# Nanobody variants against tRNA 2-thiouridine synthesizing protein B

The target is tRNA 2-thiouridine synthesizing protein B from Neptunomonas.

Target sequence: MTTLHTINKPPSNAALWHSCIAALLPGDTLLIIENGVYAATHTIIAQQLSTLEEIDISFLSADLQARGLILADNNKISAVDDQQFVELACQHSKTVSWF

Starting nanobody sequence: EVQLVESGGGLVQPGGSLRLSCAASGRTIIIYVLAWYRQAPGKGRELVAGINNSGRIDYADSVKGRFTISRDNAKNTLYLQMNSLRPEDTAVYYCVAYRSRYPNDLNLEEELFNYWGQGTLVTVSS

Co-folded model of the target and the binder:
Amino acid sequence: MTTLHTINKPPSNAALWHSCIAALLPGDTLLIIENGVYAATHTIIAQQLSTLEEIDISFLSADLQARGLILADNNKISAVDDQQFVELACQHSKTVSWF
Amino acid sequence: EVQLVESGGGLVQPGGSLRLSCAASGRTIIIYVLAWYRQAPGKGRELVAGINNSGRIDYADSVKGRFTISRDNAKNTLYLQMNSLRPEDTAVYYCVAYRSRYPNDLNLEEELFNYWGQGTLVTVSS
Repeated sequence: MTTLHTINKPPSNAALWHSCIAALLPGDTLLIIENGVYAATHTIIAQQLSTLEEIDISFLSADLQARGLILADNNKISAVDDQQFVELACQHSKTVSWF
Repeated sequence: EVQLVESGGGLVQPGGSLRLSCAASGRTIIIYVLAWYRQAPGKGRELVAGINNSGRIDYADSVKGRFTISRDNAKNTLYLQMNSLRPEDTAVYYCVAYRSRYPNDLNLEEELFNYWGQGTLVTVSS
């Protein structure tokens, strides 16, 4: 019924990000991984993500730590660990990877 | 939007037990901090117990050793096992949630909880 989306490219890949965001449906999760986590320092993308209704937006904590990134104060965005990633993949009907 | 629906409240004698359930829908609770708050007649809301998304737990002193909070992420459900109930446990019990910022956050301040169930009444009397 709902989809886990992962995206691993930074916002400079504007076409990929546009396609990913356009595909999100209510109840979906967007999990931002690898170099995608540079979205955390991209003010326009972070603001756009914060306006999405009924979508959980999460960053993989290990990928943030590896790059020395800290999430801004934004009530729509969370960090998740590897165990939570596994749980999310199990709870959603389907996983779509954007790369 | 997360919707929370409590069940399991009722009338019970002192020393008895009840198990409260809170079914969540709309989104998975995996990244949420969950808690039980209660409000006795004529009193303010007070924390009973909370559990974060990595399983860290905290209890109010008044319920330690008698109550057990747990979560089942696969069933999207929060529980409160209440043993050795006392008349002062009489209250409406609310299931509450907020979205965690970081995996190990455990902050149970009332102002953070932006999702509230309708409550279930627990009455402990002879």

Every structure and every effect on binding described here comes from computation, not from experiment.

## CDR1 and CDR3 along the target's strands and loops

Step 1, p.Arg27Lys + p.Ile31Gly + p.Arg101Val, is computed to be unfavorable against the starting nanobody, which remains the parent sequence (the best design so far). In the parent's CDR1, Arg27 forms salt bridges with target Glu54 and Asp56, and Ile31 rests against target Asp56 and Val80. In CDR3, Arg101 pairs with target Asp73 and hydrogen-bonds to the target backbone at Leu71 and Ala79. The variant cannot be placed reliably on the target, and no single mutation can be blamed.

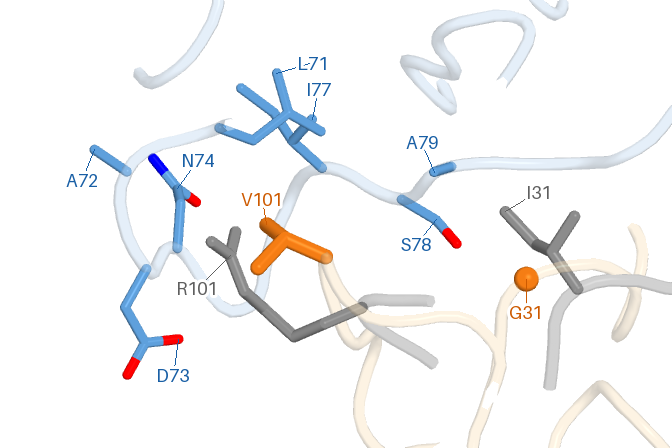
The mutations p.Arg101Val and p.Ile31Gly, with old side chains in gray, new ones in orange and target residues, including Leu71, Asp73 and Ala79, in blue. Dashes in these pictures mark polar contacts in a single prediction; the description keeps to bonds found in a majority of the models.

Step 2, p.Ser100Ala, scores above the parent sequence and is carried forward. With either side chain, this CDR3 position hydrogen-bonds through its backbone to Ser78, on a target strand. The serine hydroxyl appears dispensable, but the contacts do not explain the improvement.

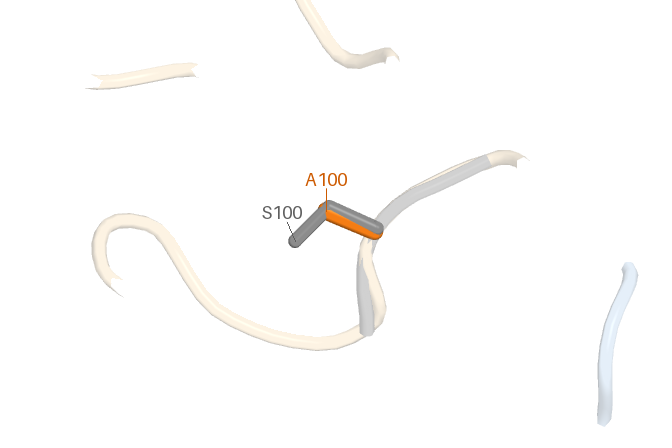
The mutation p.Ser100Ala, with no target residue near enough to be drawn.

Step 3, p.Asn53Phe in neighboring CDR2, is a predicted gain and joins the parent sequence. Asn53 offers only a backbone hydrogen bond to target Gln84, whereas the phenylalanine ring lies against Gln83, Gln84 and Glu87 on a target helix. These polar residues have methylene groups that a ring can cover, which may explain the benefit. The backbone of binder Ile30 now bonds to Gln84, while binder Asn73 loses its bond to Glu87 and binder Tyr102 leaves target Leu71.

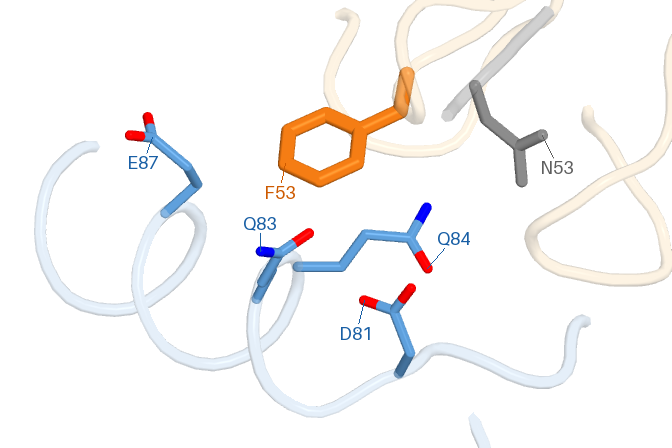
The mutation p.Asn53Phe beside target Asp81, Gln83, Gln84 and Glu87.

For step 4, p.Ile30Val + p.Arg99Lys + p.Arg101Glu, the predicted effect is negative, so the parent sequence stays. Binder Val30 and Lys99 retain the contacts of the residues they replace. Binder Glu101, however, loses the arginine's hydrogen bond to the backbone of target Leu71 and puts a negative charge near target Asp73. Repulsion is a plausible cause, though this mutation is not tested alone.

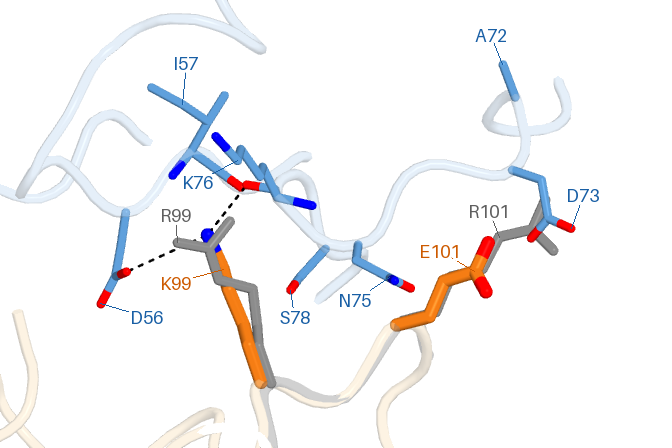
The mutations p.Arg99Lys and p.Arg101Glu near target Asp56, Asp73 and Lys76.

Step 5, p.Ile31Thr, is predicted to be harmful and is set aside. The smaller, more polar CDR1 side chain leans on target Ser78 instead of Asp56. Binder Arg99 gains hydrogen bonds to target Ser58 and the Ile57 backbone, but binder Phe53 leaves target Gln83 and Glu87, and binder Ile30 loses its bond to Gln84. The losses along the helix may outweigh the gains.

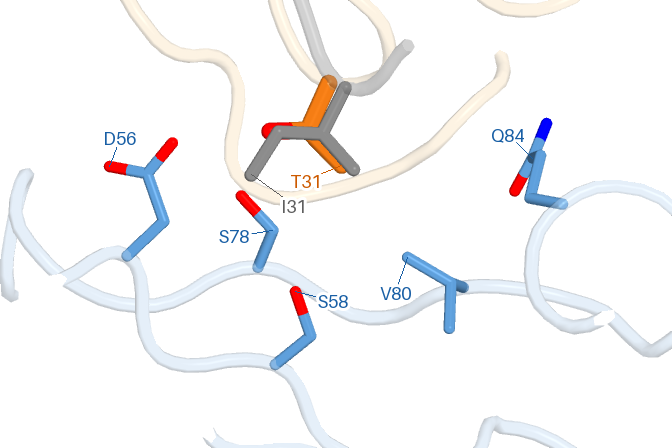
The mutation p.Ile31Thr among target Asp56, Ser58, Ser78 and Val80.

## CDR2, CDR1 and the target's acidic surface

Step 6, p.Ser54Tyr, scores about level with the parent sequence and is not kept. Ser54 in CDR2 has no lasting contact with the target, while tyrosine reaches target Asp81, lying against it and forming a hydrogen bond. Binder Ile30 loses its backbone bond to target Gln84, which may offset the new contact.

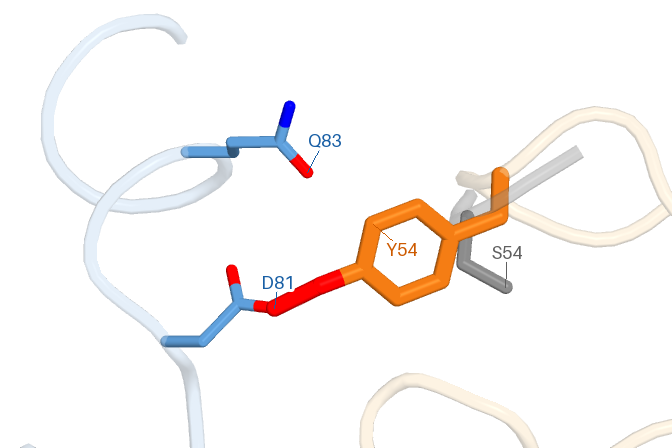
The mutation p.Ser54Tyr with target Asp81 and Gln83.

Step 7, p.Arg27Lys, is predicted to be harmless but brings no advantage, so arginine stays. Both CDR1 side chains lie against target Glu54 and form a salt bridge with target Asp56, and lysine also packs against that aspartate. Either long, positively charged residue seems to suit this acidic patch.

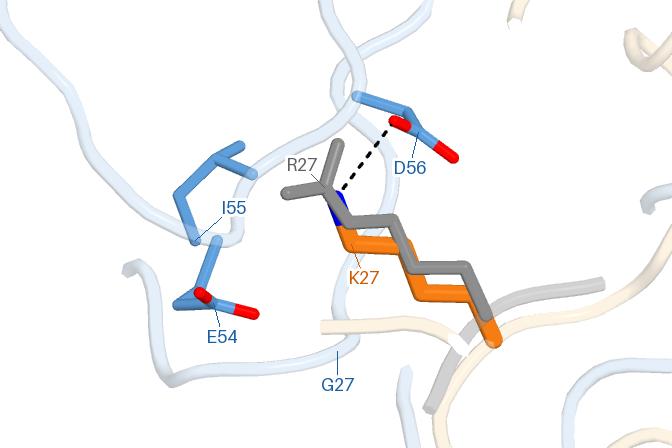
The mutation p.Arg27Lys next to target Glu54, Ile55 and Asp56.

Step 8, p.Phe53Arg, is a large predicted loss and is dropped. The arginine hydrogen-bonds to target Gln84 and the Ala79 backbone, but gives up the ring's packing against target Gln83 and Glu87. Binder Ile30, Tyr32 and Ala100 also lose their hydrogen bonds to target Gln84, Asp56 and Ser78, respectively. New polar contacts, here and elsewhere, apparently cannot make up for the missing ring and the disturbed bonds.

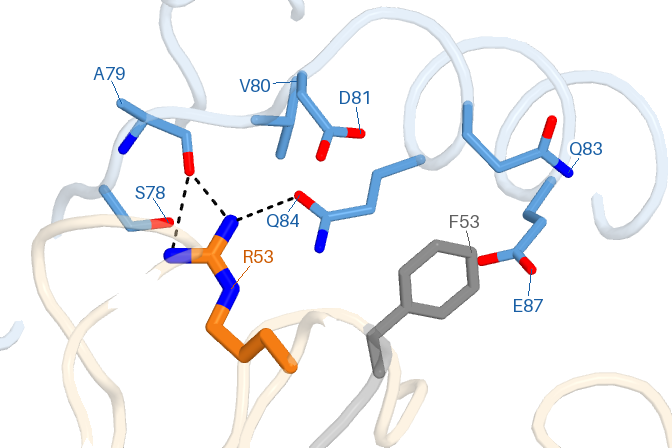
The mutation p.Phe53Arg with target Ala79, Gln83, Gln84 and Glu87.

Step 9, p.Arg27His + p.Ile30Tyr + p.Ile31Thr, scores far below the parent sequence, which is retained. In the parent's CDR1, Arg27 and Ile31 meet target Asp56, and Ile30 nestles among target Gln84, Glu87, Leu88 and Gln91. Histidine is mostly uncharged and tyrosine may be too bulky for that site, but the variant yields no dependable model of the complex to check either idea.

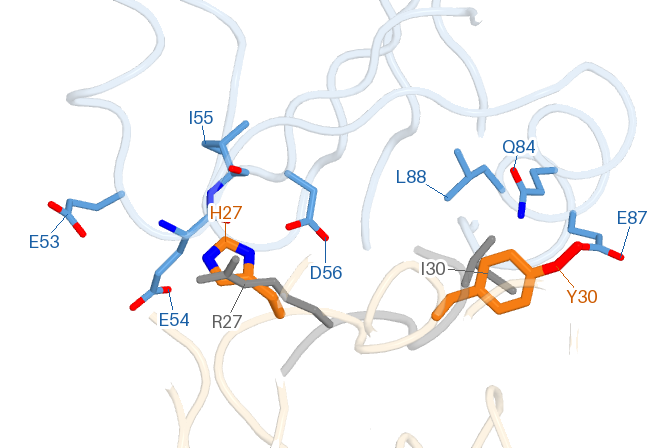
The mutations p.Arg27His and p.Ile30Tyr with target Glu54, Asp56, Gln84, Glu87 and Leu88.

## CDR3 and its neighboring loops

Step 10, p.Ile30Leu + p.Phe53Tyr + p.Pro103Ser, is computed to be strongly unfavorable and is discarded. Binder Leu30 still touches target Glu87 and Leu88 but loses Gln84 and Gln91. Binder Tyr53 keeps target Gln84 and bonds to the Ala79 backbone, leaving Gln83 and Glu87. In CDR3, Pro103 sits against target Ala79, Val80 and Asp81, whereas serine only grazes the surface. Packing thins at every mutated site, so this step cannot apportion the loss.

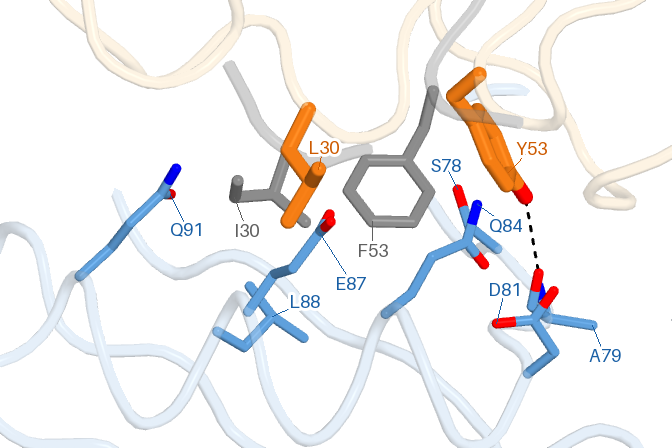
The mutations p.Ile30Leu and p.Phe53Tyr near target Ala79, Gln84, Glu87, Leu88 and Gln91.

Step 11 is p.Pro103Ser alone, and the predicted effect is strongly negative, so proline stays. The packing against target Ala79, Val80 and Asp81 again fades. Binder Phe53 also loses target Gln83 and Glu87, and binder Ile30 its bond to Gln84. Proline probably supplies both a nonpolar surface and a restraint on the shape of CDR3, and its removal could account for much of step 10.

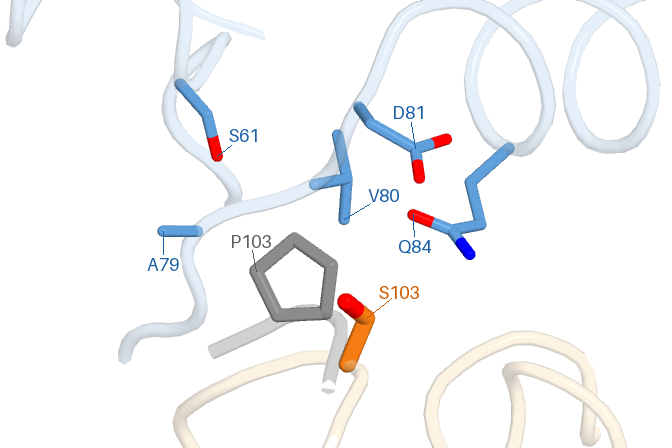
The mutation p.Pro103Ser beside target Ala79, Val80, Asp81 and Gln84.

Step 12, p.Arg99Gly, is predicted to be very harmful and is not adopted. Arg99 in CDR3 forms a salt bridge with target Asp56, lies along target Lys76 and hydrogen-bonds to that residue's backbone. Glycine has no side chain for any of this and may also loosen the loop. The variant has no reliably modelled position on the target.

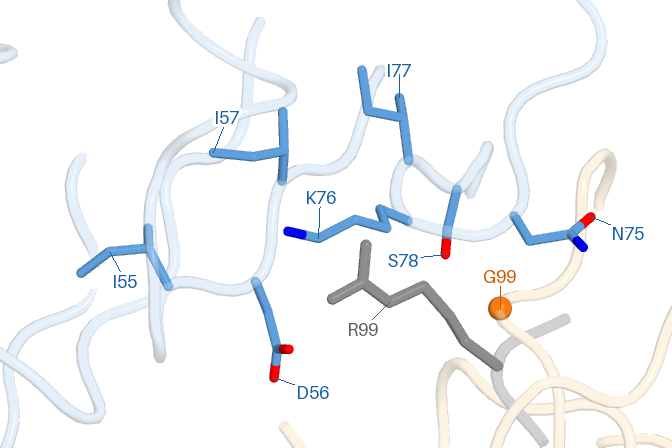
The mutation p.Arg99Gly with target Asp56, Ile57, Lys76 and Ser78.

## Around the target helix

Step 13, p.Phe53Tyr + p.Ser54Tyr + p.Asn114Asp, is computed to be favorable, and all three mutations enter the parent sequence. Binder Tyr53 keeps the ring's contacts with target Gln83, Gln84 and Glu87 and adds a hydrogen bond to Glu87. Binder Tyr54 engages target Asp81 as in step 6, while CDR3 position 114 has no stable contact before or after. Binder Pro103 shifts from target Ala79, Val80 and Asp81 onto Gln84. Tyrosine hydroxyls suit carboxylate partners, but the credit belongs to the combination, since Tyr54 alone is neutral and the others are not isolated.

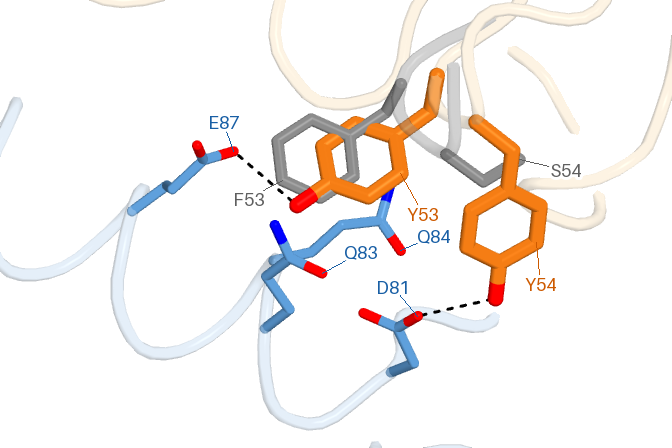
The mutations p.Phe53Tyr and p.Ser54Tyr facing target Asp81, Gln83, Gln84 and Glu87.

Step 14, p.Ile30Leu, scores below the new parent sequence, so isoleucine remains. Leucine still meets target Gln84, Glu87 and Leu88, but loses the contact with Gln91 and the backbone bond to Gln84, as it does in step 10. Binder Thr28 gains a bond to target Gln91, while binder Tyr32 stops packing against target Asp56. Isoleucine branches closer to the backbone, a shape that seems to fit this helix better.

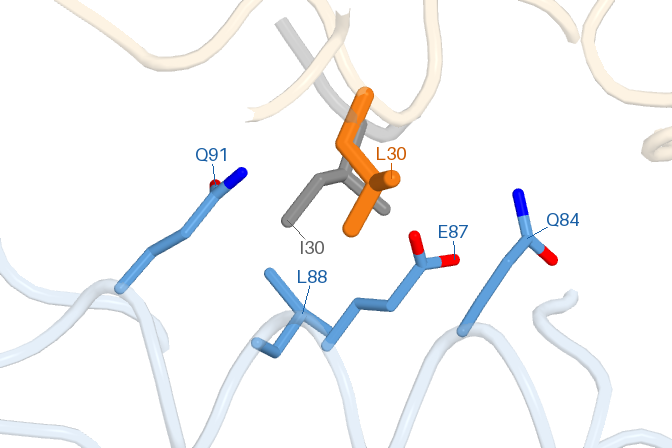
The mutation p.Ile30Leu against target Gln84, Glu87, Leu88 and Gln91.

Step 15, p.Ile31Thr, is predicted to be helpful and is carried forward. Ile31 rests on target Asp56, whereas threonine only brushes that area. Binder Arg99 trades its packing against target Lys76 and its bond to the Asn75 backbone for packing against target Asp56 and bonds to Ser58 and the Ile57 backbone. Those new bonds also appear in step 5, where the same mutation is unfavorable, so they cannot be the whole explanation. This time binder positions 30 and 53 suffer no comparable losses on the helix, perhaps because the step 13 mutations steady that side.

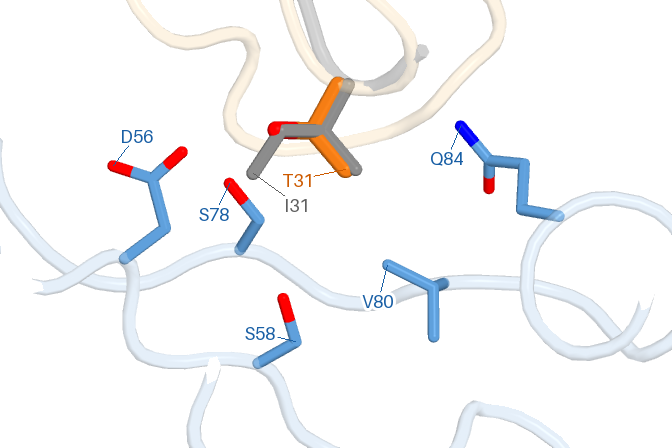
The mutation p.Ile31Thr with target Asp56, Ser58, Ser78, Val80 and Gln84.

Step 16, p.Tyr32Thr + p.Tyr54Phe + p.Tyr102Gly, brings a large predicted loss and leaves the parent sequence unchanged. In the parent, Tyr32 packs against and hydrogen-bonds to target Asp56, Tyr54 bonds to target Asp81, and Tyr102 covers target Ala79. The mutations strip the rings from positions 32 and 102 and the hydroxyl from position 54. No trustworthy arrangement of the complex emerges, and their separate costs are unknown.

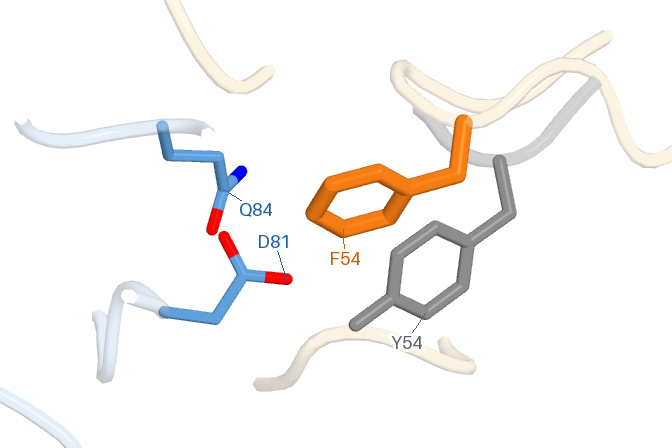
The mutation p.Tyr54Phe near target Asp81 and Gln84, with the variant overlaid on the earlier design's pose.

## The interface as a whole

The best design is the one from step 15, which scores far above the start and has a confidently predicted interface. It carries p.Ile31Thr + p.Asn53Tyr + p.Ser54Tyr + p.Ser100Ala + p.Asn114Asp.

Final nanobody sequence: EVQLVESGGGLVQPGGSLRLSCAASGRTIITYVLAWYRQAPGKGRELVAGINYYGRIDYADSVKGRFTISRDNAKNTLYLQMNSLRPEDTAVYYCVAYRARYPNDLNLEEELFDYWGQGTLVTVSS

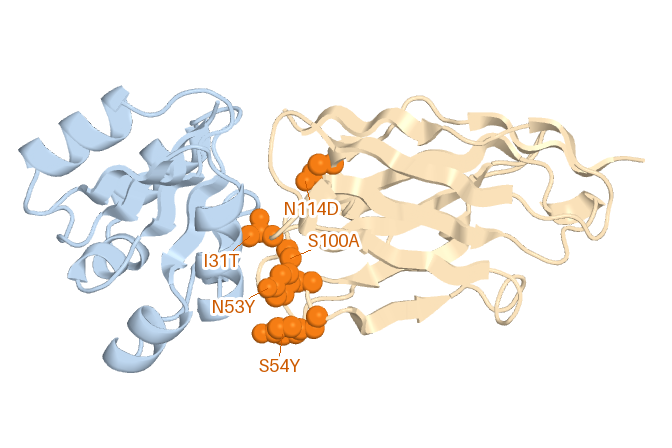
The final complex, with the target in pale blue, the binder in pale orange and the side chains that differ from the start as orange spheres.

Along the target helix from Gln83 to Gln91, the predictions favor close packing: isoleucine at binder position 30, an aromatic ring at 53 and proline at 103. In the best design, binder Tyr53 and Tyr54 also hydrogen-bond to target Glu87 and Asp81.

Around target Glu54, Asp56 and Asp73, they favor positive charges and hydrogen-bond donors: arginine or lysine at binder position 27, with Arg99, Arg101 and Tyr32 retained. Binder positions 100 and 101 bond through their backbones to target Ser78 and Ala79, with alanine preferred over serine at 100 and Tyr102 packing alongside. The evidence for Tyr32, Arg101 and Tyr102 comes only from combined mutations.

The predictions argue against glycine at binder position 99, serine at 103, arginine at 53, leucine at 30 and probably a negative charge at 101. Threonine at 31 depends on context, and is favored only in the design that already carries Tyr53, Tyr54 and Asp114.